The target is the RNA-binding protein AU-1/Ribonuclease E/G domain-containing protein from Spermatophyta.

Target sequence: MFGQGTSQEKAILDVNLEAAKQIARELRLRDIGGIIVVDFIDMTDDSNKRLIYEEMKKAVEKDRSTVGVSELSKLGLMEITRKRVMCY

Starting antibody, heavy-chain variable domain (HC) and light-chain variable domain (LC), each numbered sequentially from its first residue: VH: EVQLVESGGDLVKPGGSLKLSCAASGFDVRKAWMSWVRQTPDKRLEWVATISSLDGDTYYPDTVKGRFTISRDNAKNTLYLQMSSLKSEDTAMYYCTRTKKFFGFSSLIFWYWGQGTSVTVSS VL: NIMMTQSPSSLAVSAGEKVTMNCKSSQSLLDSKNGKNSLAWYQQKPGQSPKLLIYWALLRKSGVPDRFTGSGSGTDFTLTISSVQTEDLAVYYCHQSLSRSDWTFGGGTKLEIK

Predicted starting complex, target first:
Amino acid sequence: MFGQGTSQEKAILDVNLEAAKQIARELRLRDIGGIIVVDFIDMTDDSNKRLIYEEMKKAVEKDRSTVGVSELSKLGLMEITRKRVMCY
Amino acid sequence: EVQLVESGGDLVKPGGSLKLSCAASGFDVRKAWMSWVRQTPDKRLEWVATISSLDGDTYYPDTVKGRFTISRDNAKNTLYLQMSSLKSEDTAMYYCTRTKKFFGFSSLIFWYWGQGTSVTVSS
Amino acid sequence: NIMMTQSPSSLAVSAGEKVTMNCKSSQSLLDSKNGKNSLAWYQQKPGQSPKLLIYWALLRKSGVPDRFTGSGSGTDFTLTISSVQTEDLAVYYCHQSLSRSDWTFGGGTKLEIK
């Protein structure tokens, strides 16, 4: 029924990977703190969900703050926790 | 297994008020964008309210702004639509939706729909 | 406000035939930030609530048969059913959700099976 790596699934993965990079940049630039819930396009392939999680982890590495990242839920939600840098 | 069950639809007179409920299961209402969409008797669909995840920012079209209020009770995992100053034009089937709003995109997409609750505004 | 016009308002075809229906917006639905069109297609079978078929003009929601194809860009969009099945009897709506919170539906196209 579904093909692994179909053109649509790959397009969704690429959109989600780019979103992860943009979210990490916005969190840093705006010094956003607390709990942030991000809605990604839901995906059926667990390896693709893992890639999005790993991309978000990589993207937040250069943040000066402590950033926690959850794995994607079945519904495409990721929870991010971040301490504001300016709250010392 | 997202489920959305609306209730509270009724027959009301013009100028009246009504509060609709949408009981959600399979996800946390607080963590999702949620919307109300109505279908008038001529089968046209119209968006009427949206509430954002977490912060709870609200959005309305001009047709209902000031008369309708979307809200949620996170403890009951329930979405509400408070309607006041009702008009005959508000007669419709009201659907609750779990809505997706993706980061970096303007689009707002009604991903899951309930079965609807009927509101009739008539003298 | 962005007006959405669907055509035809109704049509009837035999099972197995190809069906094309159109949605036109009064303004471009292209989101300049990401290059995607803020256009979705919904299906409403008799006695049921609407359900999502296509988002961003082109992408099928998980579980939607691949006989459903979205196409178009800017102001002109098409939903195609490559080989209509009897269960495809429904009203089909397009919906735009470009910025500024004036998110509007088209008037619908009713599909009947002969």
């Amino acid at each position: 029924m579904f093909g692994q790596g179909t053109s649509q699934e790959k397009a969704i993965l690429d959109v989600n990977l780019e979103a992860a990079k943009q979210i990490a940049r916005e969190l840093r630039l705006r010094d956003i703190g607390g709990i942030i819930v991000v809605d990604f396009i839901d995906m059926t392939d667990d390896s693709n969900k893992r890639l999005i999680y790993e991309e978000m982890k990589k993207a937040v590495e250069k943040d000066r703050s402590t950033v926690g990242v959850s794995e994607l839920s079945k519904l495409g939600l990721m929870e991010i926790t971040r301490k504001r840098v300016m709250c010392y | 297994e997202v489920q959305l069950v609306e209730s509270g639809g009724d027959l009301v007179k013009p100028g009246g008020s009504l509060k609709l409920s949408c009981a959600a299961s399979g996800f946390d209402v607080r963590k999702a964008w949620m919307s109300w969409v109505r279908q008038t008797p001529d089968k046209r669909l119209e968006w009427v309210a949206t509430i954002s995840s977490l912060d709870g920012d609200t959005y309305y079209p001009d047709t209902v702004k000031g008369r309708f209020t979307i809200s949620r009770d996170n403890a009951k995992n329930t979405l509400y639509l408070q309607m006041s100053s009702l008009k005959s034009e508000d007669t419709a089937m009201y659907y609750c939706t779990r809505t997706k709003k993706f980061f970096g995109f303007s689009s707002l997409i009604f991903w899951y729909w309930g079965q609807g609750t009927s509101v009739t505004v008539s003298s | 406000n962005i007006m959405m016009t669907q055509s035809p308002s109704s049509l009837a075809v035999s099972a197995g035939e190809k069906v094309t229906m159109n949605c036109k917006s009064s303004q471009s639905l292209l989101d300049s930030k990401n290059g995607k069109n803020s256009l979705a297609w919904y299906q409403q079978k008799p006695g049921q609530s609407p359900k999502l078929l296509i988002y961003w003009a082109l992408l099928r929601k998980s579980g939607v048969p691949d006989r459903f194809t979205g196409s178009g860009s800017g102001t002109d969009f098409t939903l195609t059913i490559s080989s209509v099945q009897t269960e495809d009897l429904a009203v089909y709506y397009c919906h735009q959700s470009l910025s500024r919170s004036d998110w509007t539906f088209g008037g619908g196209t009713k599909l009947e099976i002969k």

The structures and the outcomes below are all computed, not measured: each effect on binding is a judgement drawn from how a structure prediction model rated the modelled interface.

The first round combined two changes, HC Phe102 to Arg and LC Leu59 to Gln. The pair is expected to reduce affinity severely, and the incumbent stayed. HC Phe102, in CDR-H3, had packed against target Asp39, Phe40 and Ile41, while LC Leu59, in CDR-L2, had rested on target Gln8. The model could not place the variant reliably, so no new contacts can be read. Trading two hydrophobic side chains for polar or charged ones probably cost packing, but the round does not say which change mattered more.

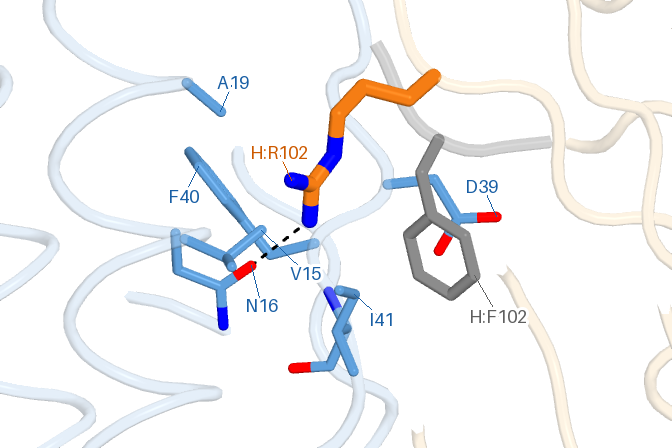
HC Phe102 to Arg near target Val15, Asn16, Ala19, Asp39, Phe40 and Ile41, with the old side chain gray, the new one orange and the target's residues blue. Here and below, any dashes link polar atoms that lie close in one sampled model; the text counts only contacts that most of the models share.

The next round made one change, LC Ser62 to Asn in CDR-L2. It is predicted to leave binding about where it was, so the incumbent was kept. Ser62 had sat at the fringe of the interface, with only slight contact to target Phe2 and Thr44; Asn62 kept just a weak touch on Thr44. Elsewhere, HC Lys100 picked up a hydrogen bond to the backbone of target Phe40. One polar side chain replaced another at the edge, which may be why little changed.

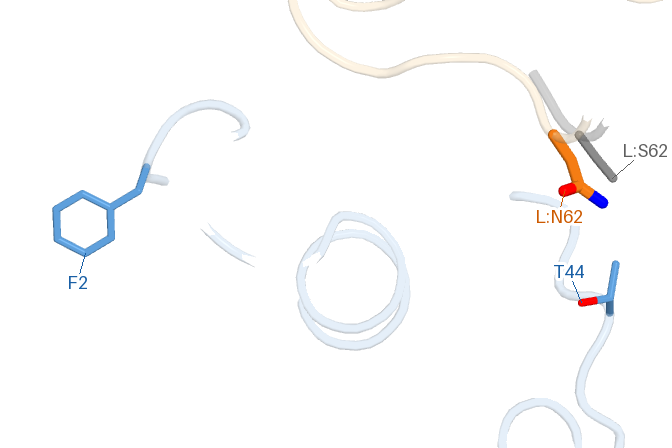
LC Ser62 to Asn, with target Phe2 and Thr44.

Two neighbors in CDR-H3 then changed together: HC Lys101 to Asp and HC Phe103 to Leu. The calculation strongly disfavored the result, and the incumbent stood. Lys101 had made only marginal contact with target Asp39, whereas Phe103 had packed against target Gln22, Ile23 and Glu26. The variant had no dependable modelled placement. A negative charge brought near Asp39 would plausibly be unwelcome, and leucine lacks the aromatic ring of phenylalanine, but the two effects cannot be separated.

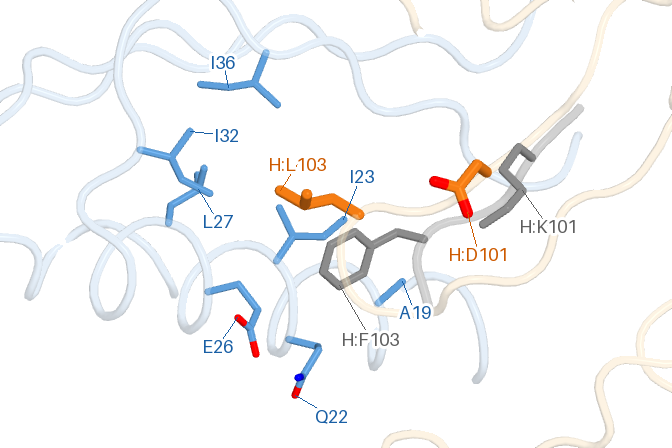
HC Lys101 to Asp and HC Phe103 to Leu, with target Ala19, Gln22, Ile23, Glu26, Leu27, Ile32 and Ile36.

HC Gly26 to Leu, in CDR-H1, was paired with HC Phe102 to Tyr. This variant is expected to be a weaker binder, and it was not carried forward. Gly26 had grazed target Leu75, and Leu26 did no more. Tyr102 kept the packing on Asp39, Phe40 and Ile41 and added Ala19 and a hydrogen bond to target Asn16. HC Phe27, Leu54 and Lys100 also gained contacts, while HC Phe103 lost its packing on Gln22. On balance the contacts looked richer, so they do not explain the decline.

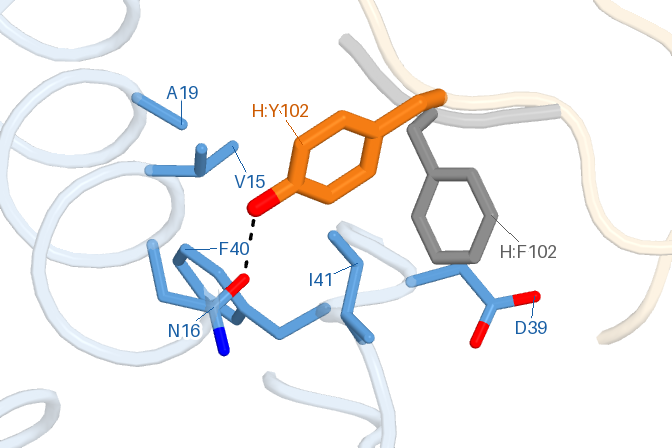
HC Phe102 to Tyr, with target Val15, Asn16, Ala19, Asp39, Phe40 and Ile41.

HC Phe102 to Pro came with LC Tyr55 to Lys, a framework position beside CDR-L2. Predicted binding was far weaker, and the incumbent remained. Both original side chains had packed on target Ile41, with Phe102 also covering Asp39 and Phe40. No trustworthy arrangement of the variant emerged. Both changes removed an aromatic ring from the surroundings of Ile41, a likely loss of hydrophobic contact, though their shares are unknown.

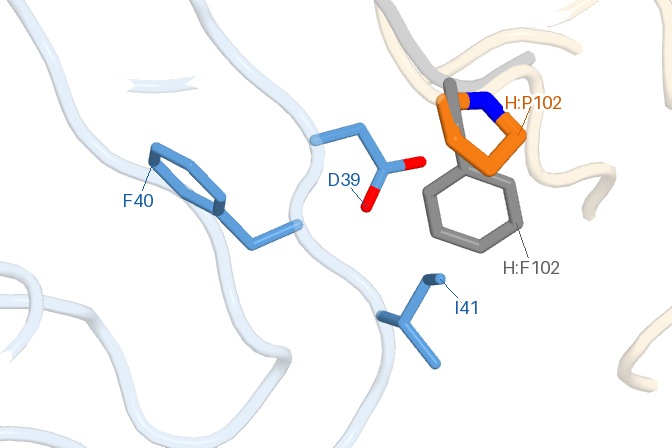
HC Phe102 to Pro, with target Asp39, Phe40 and Ile41.

Three changes came next: HC Gly26 to Asn, HC Phe102 to Asp and LC Tyr55 to Thr. Together they are predicted to destabilize the complex badly, so the incumbent was retained. Gly26 had only brushed target Leu75, but Phe102 and Tyr55 both lay against Ile41, and Phe102 also met Asp39 and Phe40. The variant's position against the target was too uncertain to interpret. An aspartate facing target Asp39 may well have added repulsion, but no single change can be blamed.

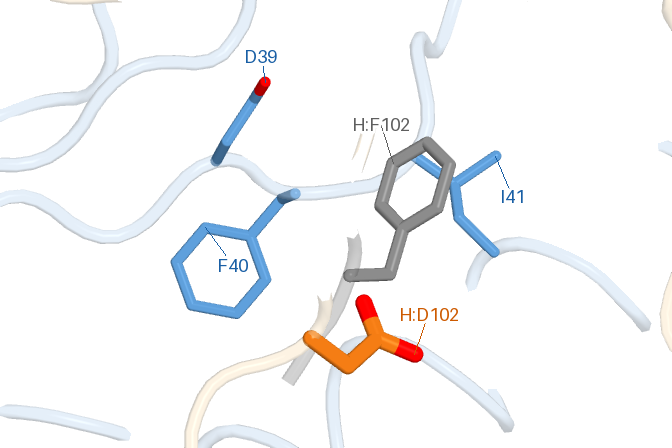
HC Phe102 to Asp, with target Asp39, Phe40 and Ile41.

The following round replaced two lysines, HC Lys31 to Phe in CDR-H1 and HC Lys100 to Tyr in CDR-H3. The pair was heavily disfavored by the calculation and was dropped. Lys31 had packed on target Val37 and Glu79 and formed a salt bridge with Glu79. Lys100 had formed one with target Asp39 and a hydrogen bond to the backbone of Leu75. The model gave no firm placement for the variant. Losing two positive charges that faced acidic target residues is a plausible cause, shared between the changes in unknown proportion.

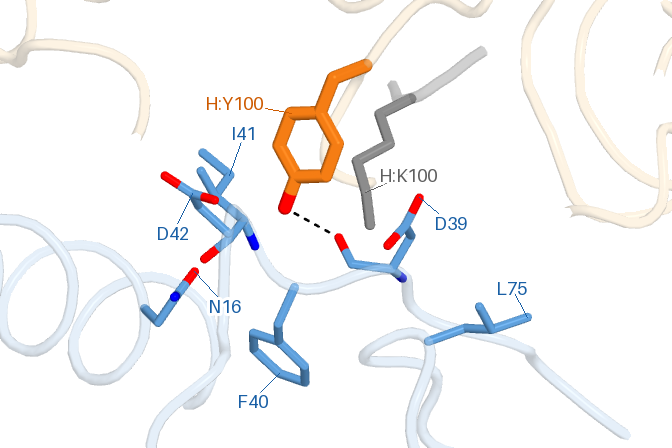
HC Lys100 to Tyr, with target Asn16, Asp39, Phe40, Ile41, Asp42 and Leu75.

LC Lys36 to Tyr, in CDR-L1, was tried alone. It is expected to enhance affinity, and the variant became the new incumbent. Lys36 had made only faint contact with target Val15; Tyr36 packed against it. An aromatic side chain probably suits this hydrophobic neighbor better than a charged one, and with no other change in the round, the predicted gain belongs to this position.

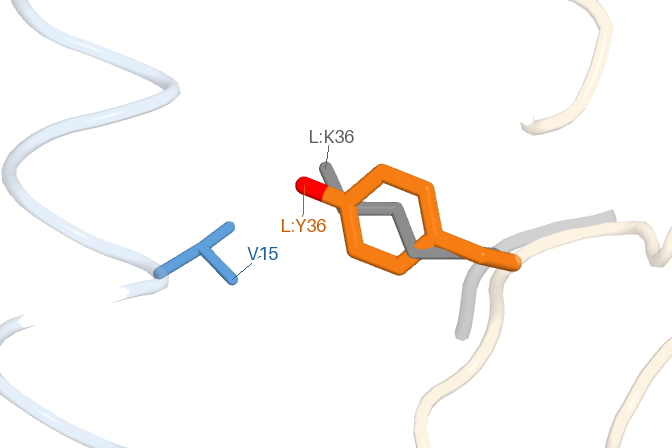
LC Lys36 to Tyr, with target Val15.

With LC Tyr36 now in place, HC Phe105 to Val and HC Trp111 to Leu were combined in CDR-H3. Predicted binding dropped sharply, and the incumbent held. Phe105 had packed on target Val15, while Trp111 had lightly approached target Asp42. The variant could not be positioned with confidence. Each change swapped an aromatic side chain for a smaller aliphatic one, so reduced contact area is a reasonable suspicion, with the blame undivided.

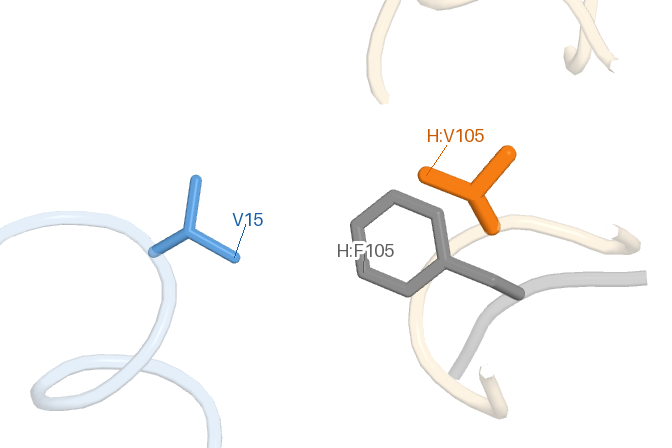
HC Phe105 to Val near target Val15, with the variant laid onto the earlier design's pose.

HC Gly26 to Ala was joined to LC Tyr55 to Arg. The combination is expected to be a much weaker binder, and it went no further. Gly26 had merely skimmed target Leu75, and Tyr55 had packed on target Ile41. Again the modelled placement was too unsure to show what the new residues did. Putting a charged side chain where an aromatic one had covered Ile41 may have hurt, but the glycine change cannot be cleared.

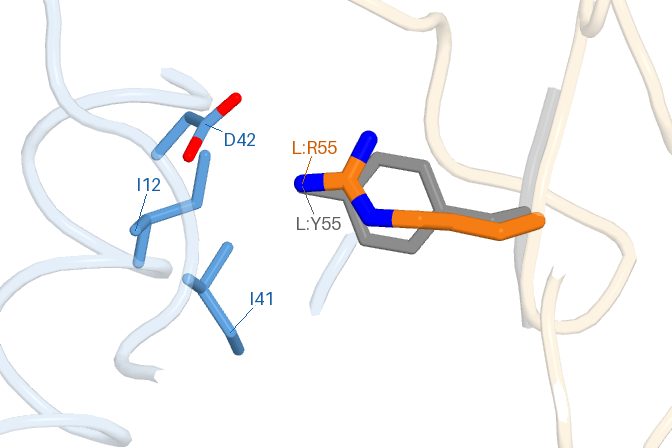
LC Tyr55 to Arg, with target Ile12, Ile41 and Asp42.

HC Tyr112 to Phe, near the end of CDR-H3, accompanied LC Leu59 to Arg. The calculation disfavored the pair by a wide margin, and the incumbent stayed in place. Tyr112 had come only loosely near target Asp42 and Leu75, while Leu59 had packed on target Gln8. No reliable pose was available for the variant. Replacing a hydrophobic side chain with a charged one at position 59 is a possible cause, as is the loss of the tyrosine's hydroxyl.

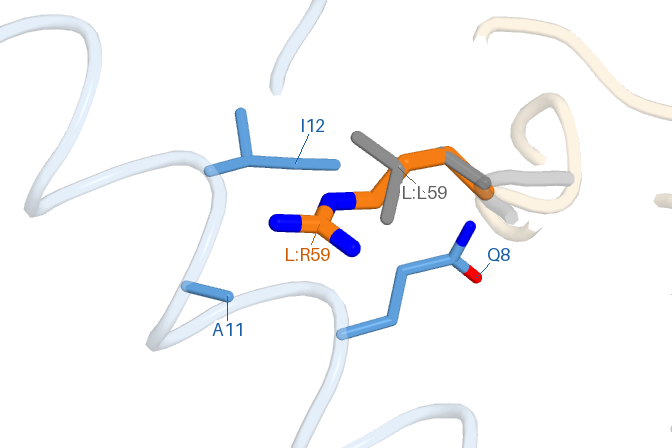
LC Leu59 to Arg, with target Gln8, Ala11 and Ile12.

The next round exchanged two aromatic residues for close relatives: HC Phe105 to Tyr and LC Tyr36 to Phe. The result is predicted to bind more weakly, and it was set aside. Both original side chains had packed on target Val15, and both replacements still did. In effect a hydroxyl was removed from one chain and added to the other, but the listed contacts do not show why that mattered.

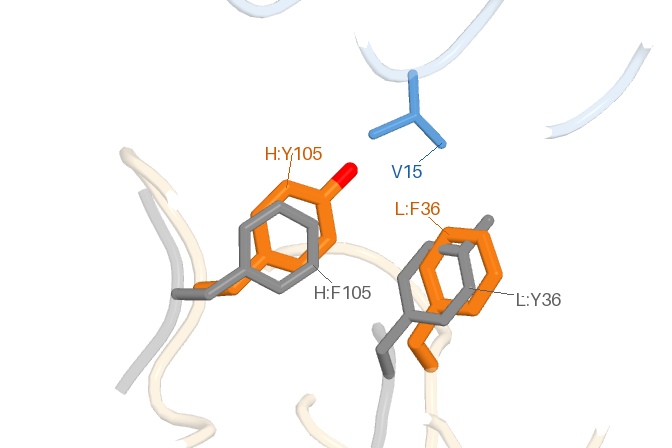
LC Tyr36 to Phe and HC Phe105 to Tyr, with target Val15.

HC Phe102 to His was combined with LC Trp103 to Asn, in CDR-L3. The pair is predicted to stabilize the complex, and it became the incumbent. Phe102 had packed on Asp39, Phe40 and Ile41; His102 kept Phe40 and reached target Val15, Asn16 and Ala19. LC position 103 had no steady target contact before or after. HC Lys100 exchanged its hydrogen bond to the backbone of Leu75 for one to the backbone of Phe40 and moved its packing from Asp39 to Ile41, where HC Trp111 now packed too. Histidine's smaller, polar aromatic ring may suit this mixed surface, though the LC change could have contributed.

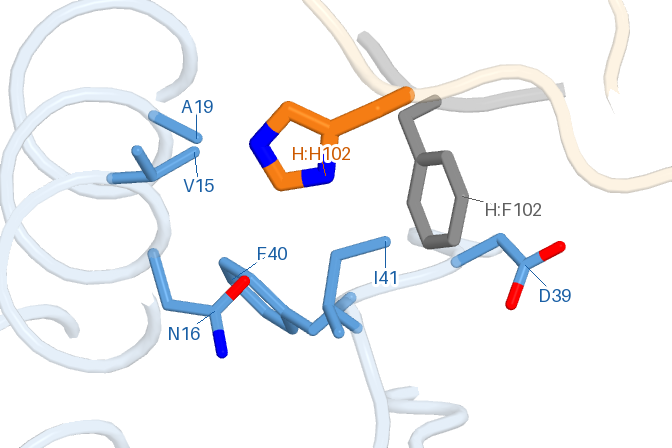
HC Phe102 to His, with target Val15, Asn16, Ala19, Asp39, Phe40 and Ile41.

HC Ile109 to Leu, in CDR-H3, was a single change. Predicted binding was essentially unchanged, and the incumbent was kept. Neither side chain had a steady contact with the target. That absence, and the similar size and hydrophobicity of the two residues, fit the flat result.

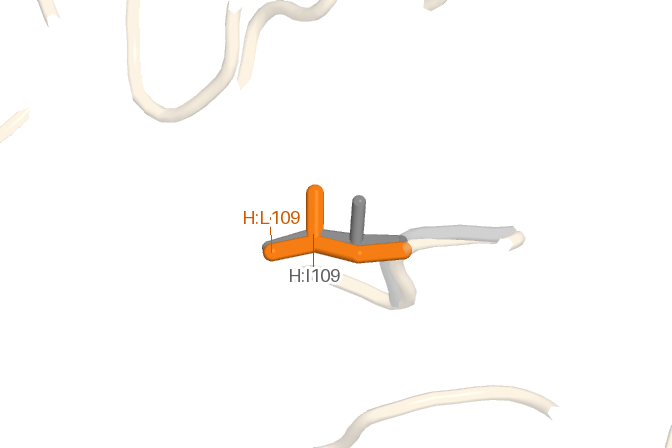
HC Ile109 to Leu, with no target residue close enough to be drawn.

Three LC changes followed: Tyr36 to His, Leu59 to Thr and Ser62 to Ala. Together they are expected to reduce affinity greatly, and none was carried forward. His36 only grazed target Val15, where Tyr36 had packed. Thr59 kept contact with Gln8 and added target Ile12, while Ala62 stayed marginal near Thr44. On the HC, His102 lost its packing on Ala19, and Lys100 and Trp111 both shifted off Ile41. The weaker cover over Val15 and Ile41 may account for part of the fall, but no one change can be held responsible.

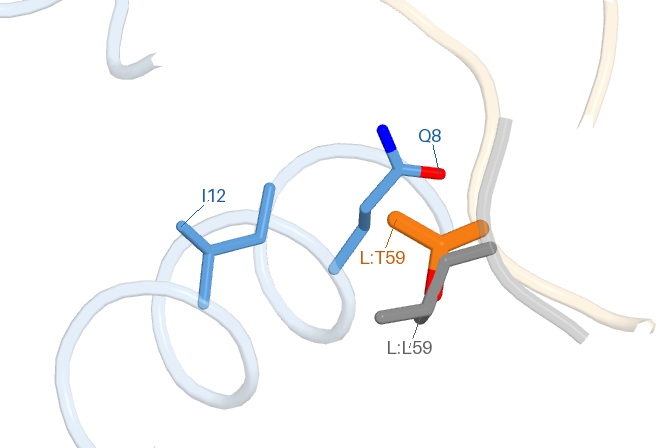
LC Leu59 to Thr, with target Gln8 and Ile12.

HC Ala32 to Val in CDR-H1, HC Ser52 to Ala in CDR-H2 and LC Asp102 to Ser in CDR-L3 were introduced together. The set is favored by the calculation and became the incumbent. Ala32 had lacked a steady target contact; Val32 packed on target Leu77. The other two positions had none before or after. The larger hydrophobic side chain beside Leu77 offers the clearest visible reason, but the other changes may have helped indirectly.

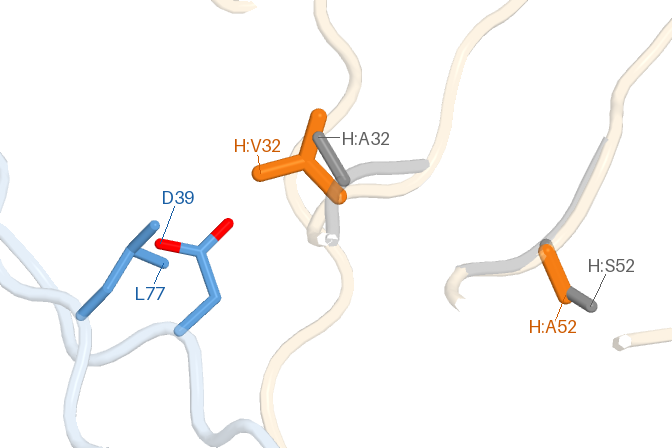
HC Ala32 to Val and HC Ser52 to Ala, with target Asp39 and Leu77.

HC Arg98 to His, in CDR-H3, was tested with LC Leu59 to Phe. Predicted binding was weaker, and the incumbent remained. Arg98 had held a salt bridge with target Asp39; His98 only brushed Leu75. Phe59, by contrast, extended the packing on Gln8 to target Phe2, Ala11 and Ile12. HC Lys100 lost its hydrogen bond to the backbone of Phe40 and its packing on Ile41, and HC His102 lost Val15. The missing salt bridge probably outweighed the added packing, although the paired design leaves this unproven.

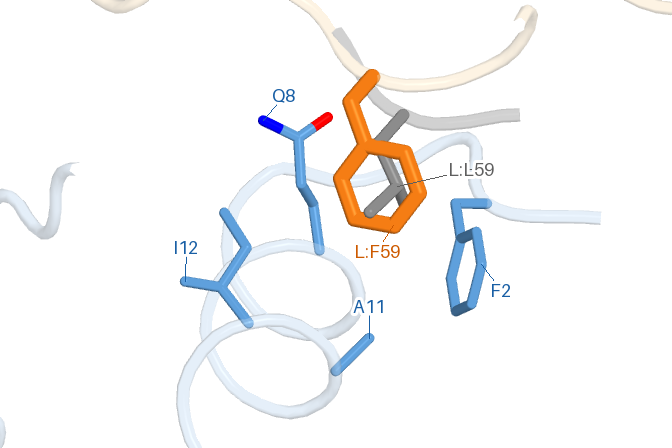
LC Leu59 to Phe, with target Phe2, Gln8, Ala11 and Ile12.

HC Phe105 to Gly was made alone. It is expected to weaken binding, so the incumbent was retained. Phe105 had packed on target Val15, and Gly105 made no steady target contact. HC His102 gained a hydrogen bond to Asn16 but lost its packing there, while HC Trp111 moved from Ile41 to Asp42. Removing the whole aromatic side chain most likely gave up useful hydrophobic contact.

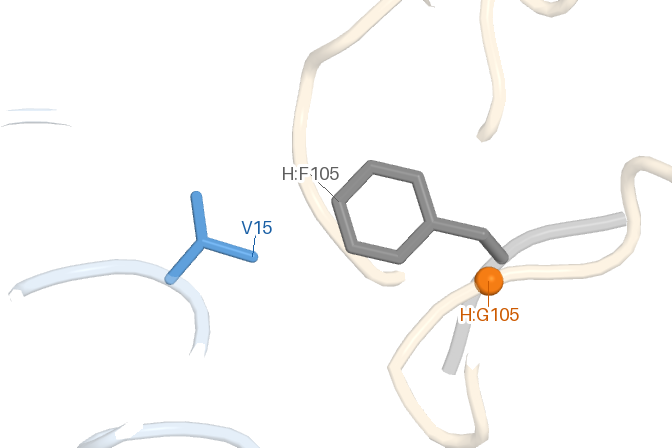
HC Phe105 to Gly, with target Val15.

The best design overall was therefore the one that added HC Val32, HC Ala52 and LC Ser102 to the earlier LC Tyr36, HC His102 and LC Asn103. Its predicted binding is far stronger than that of the starting antibody, and its modelled interface is confident.

Best design, HC and LC: VH: EVQLVESGGDLVKPGGSLKLSCAASGFDVRKVWMSWVRQTPDKRLEWVATIASLDGDTYYPDTVKGRFTISRDNAKNTLYLQMSSLKSEDTAMYYCTRTKKHFGFSSLIFWYWGQGTSVTVSS VL: NIMMTQSPSSLAVSAGEKVTMNCKSSQSLLDSKNGYNSLAWYQQKPGQSPKLLIYWALLRKSGVPDRFTGSGSGTDFTLTISSVQTEDLAVYYCHQSLSRSSNTFGGGTKLEIK

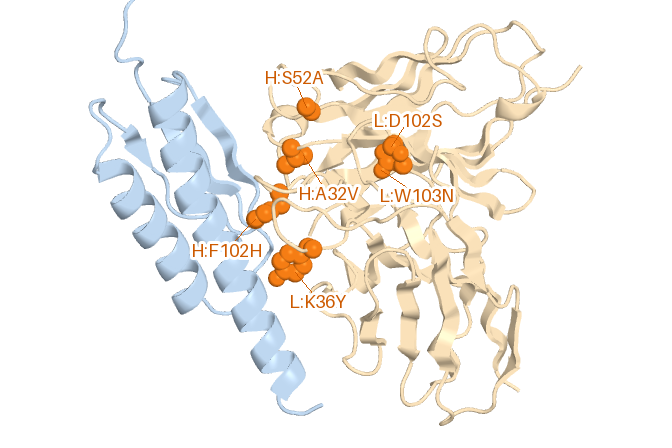
The whole final complex, with the target pale blue, the binder pale orange and the side chains that differ from the start shown as orange spheres.

Taken together, the predictions favor a binder that joins hydrophobic packing to well-placed positive charge. Around target Val15, they favor Tyr at LC 36 and Phe at HC 105. The gain from Lys to Tyr and the loss from Phe to Gly were each seen in isolation; the other substitutions there also did worse, but in combinations. Around target Ile41, LC Tyr55 is best kept: Lys, Thr and Arg all appeared in strongly disfavored variants, though never alone.

Facing the acidic residues, Arg at HC 98 and Lys at HC 100 pair with Asp39, Lys100 also reaches Asp42 in the final model, and Lys at HC 31 pairs with Glu79. Keeping these positive charges is the cautious choice, since the rounds that removed them all fell, but each included two changes.

HC 102 is the subtlest position. His did best, while Arg, Pro, Asp and Tyr all sat in weaker variants; because Tyr is also aromatic and polar, those traits alone do not guarantee success. HC Phe103 fills a place beside Gln22, Ile23 and Glu26 and is worth retaining, and Val at HC 32 is a promising match for Leu77. Leu remains the safest choice at LC 59, since Gln, Arg, Thr and Phe all came with predicted losses, again alongside other changes. Gly at HC 26 merits the same tentative caution.

What to avoid, then, is negative charge near Asp39, loss of the aromatic residues over Val15 and Ile41, and the assumption that more contacts mean stronger predicted binding. Asn at LC 62 and Leu at HC 109 appear neutral, so those positions offer less leverage than the core of the interface.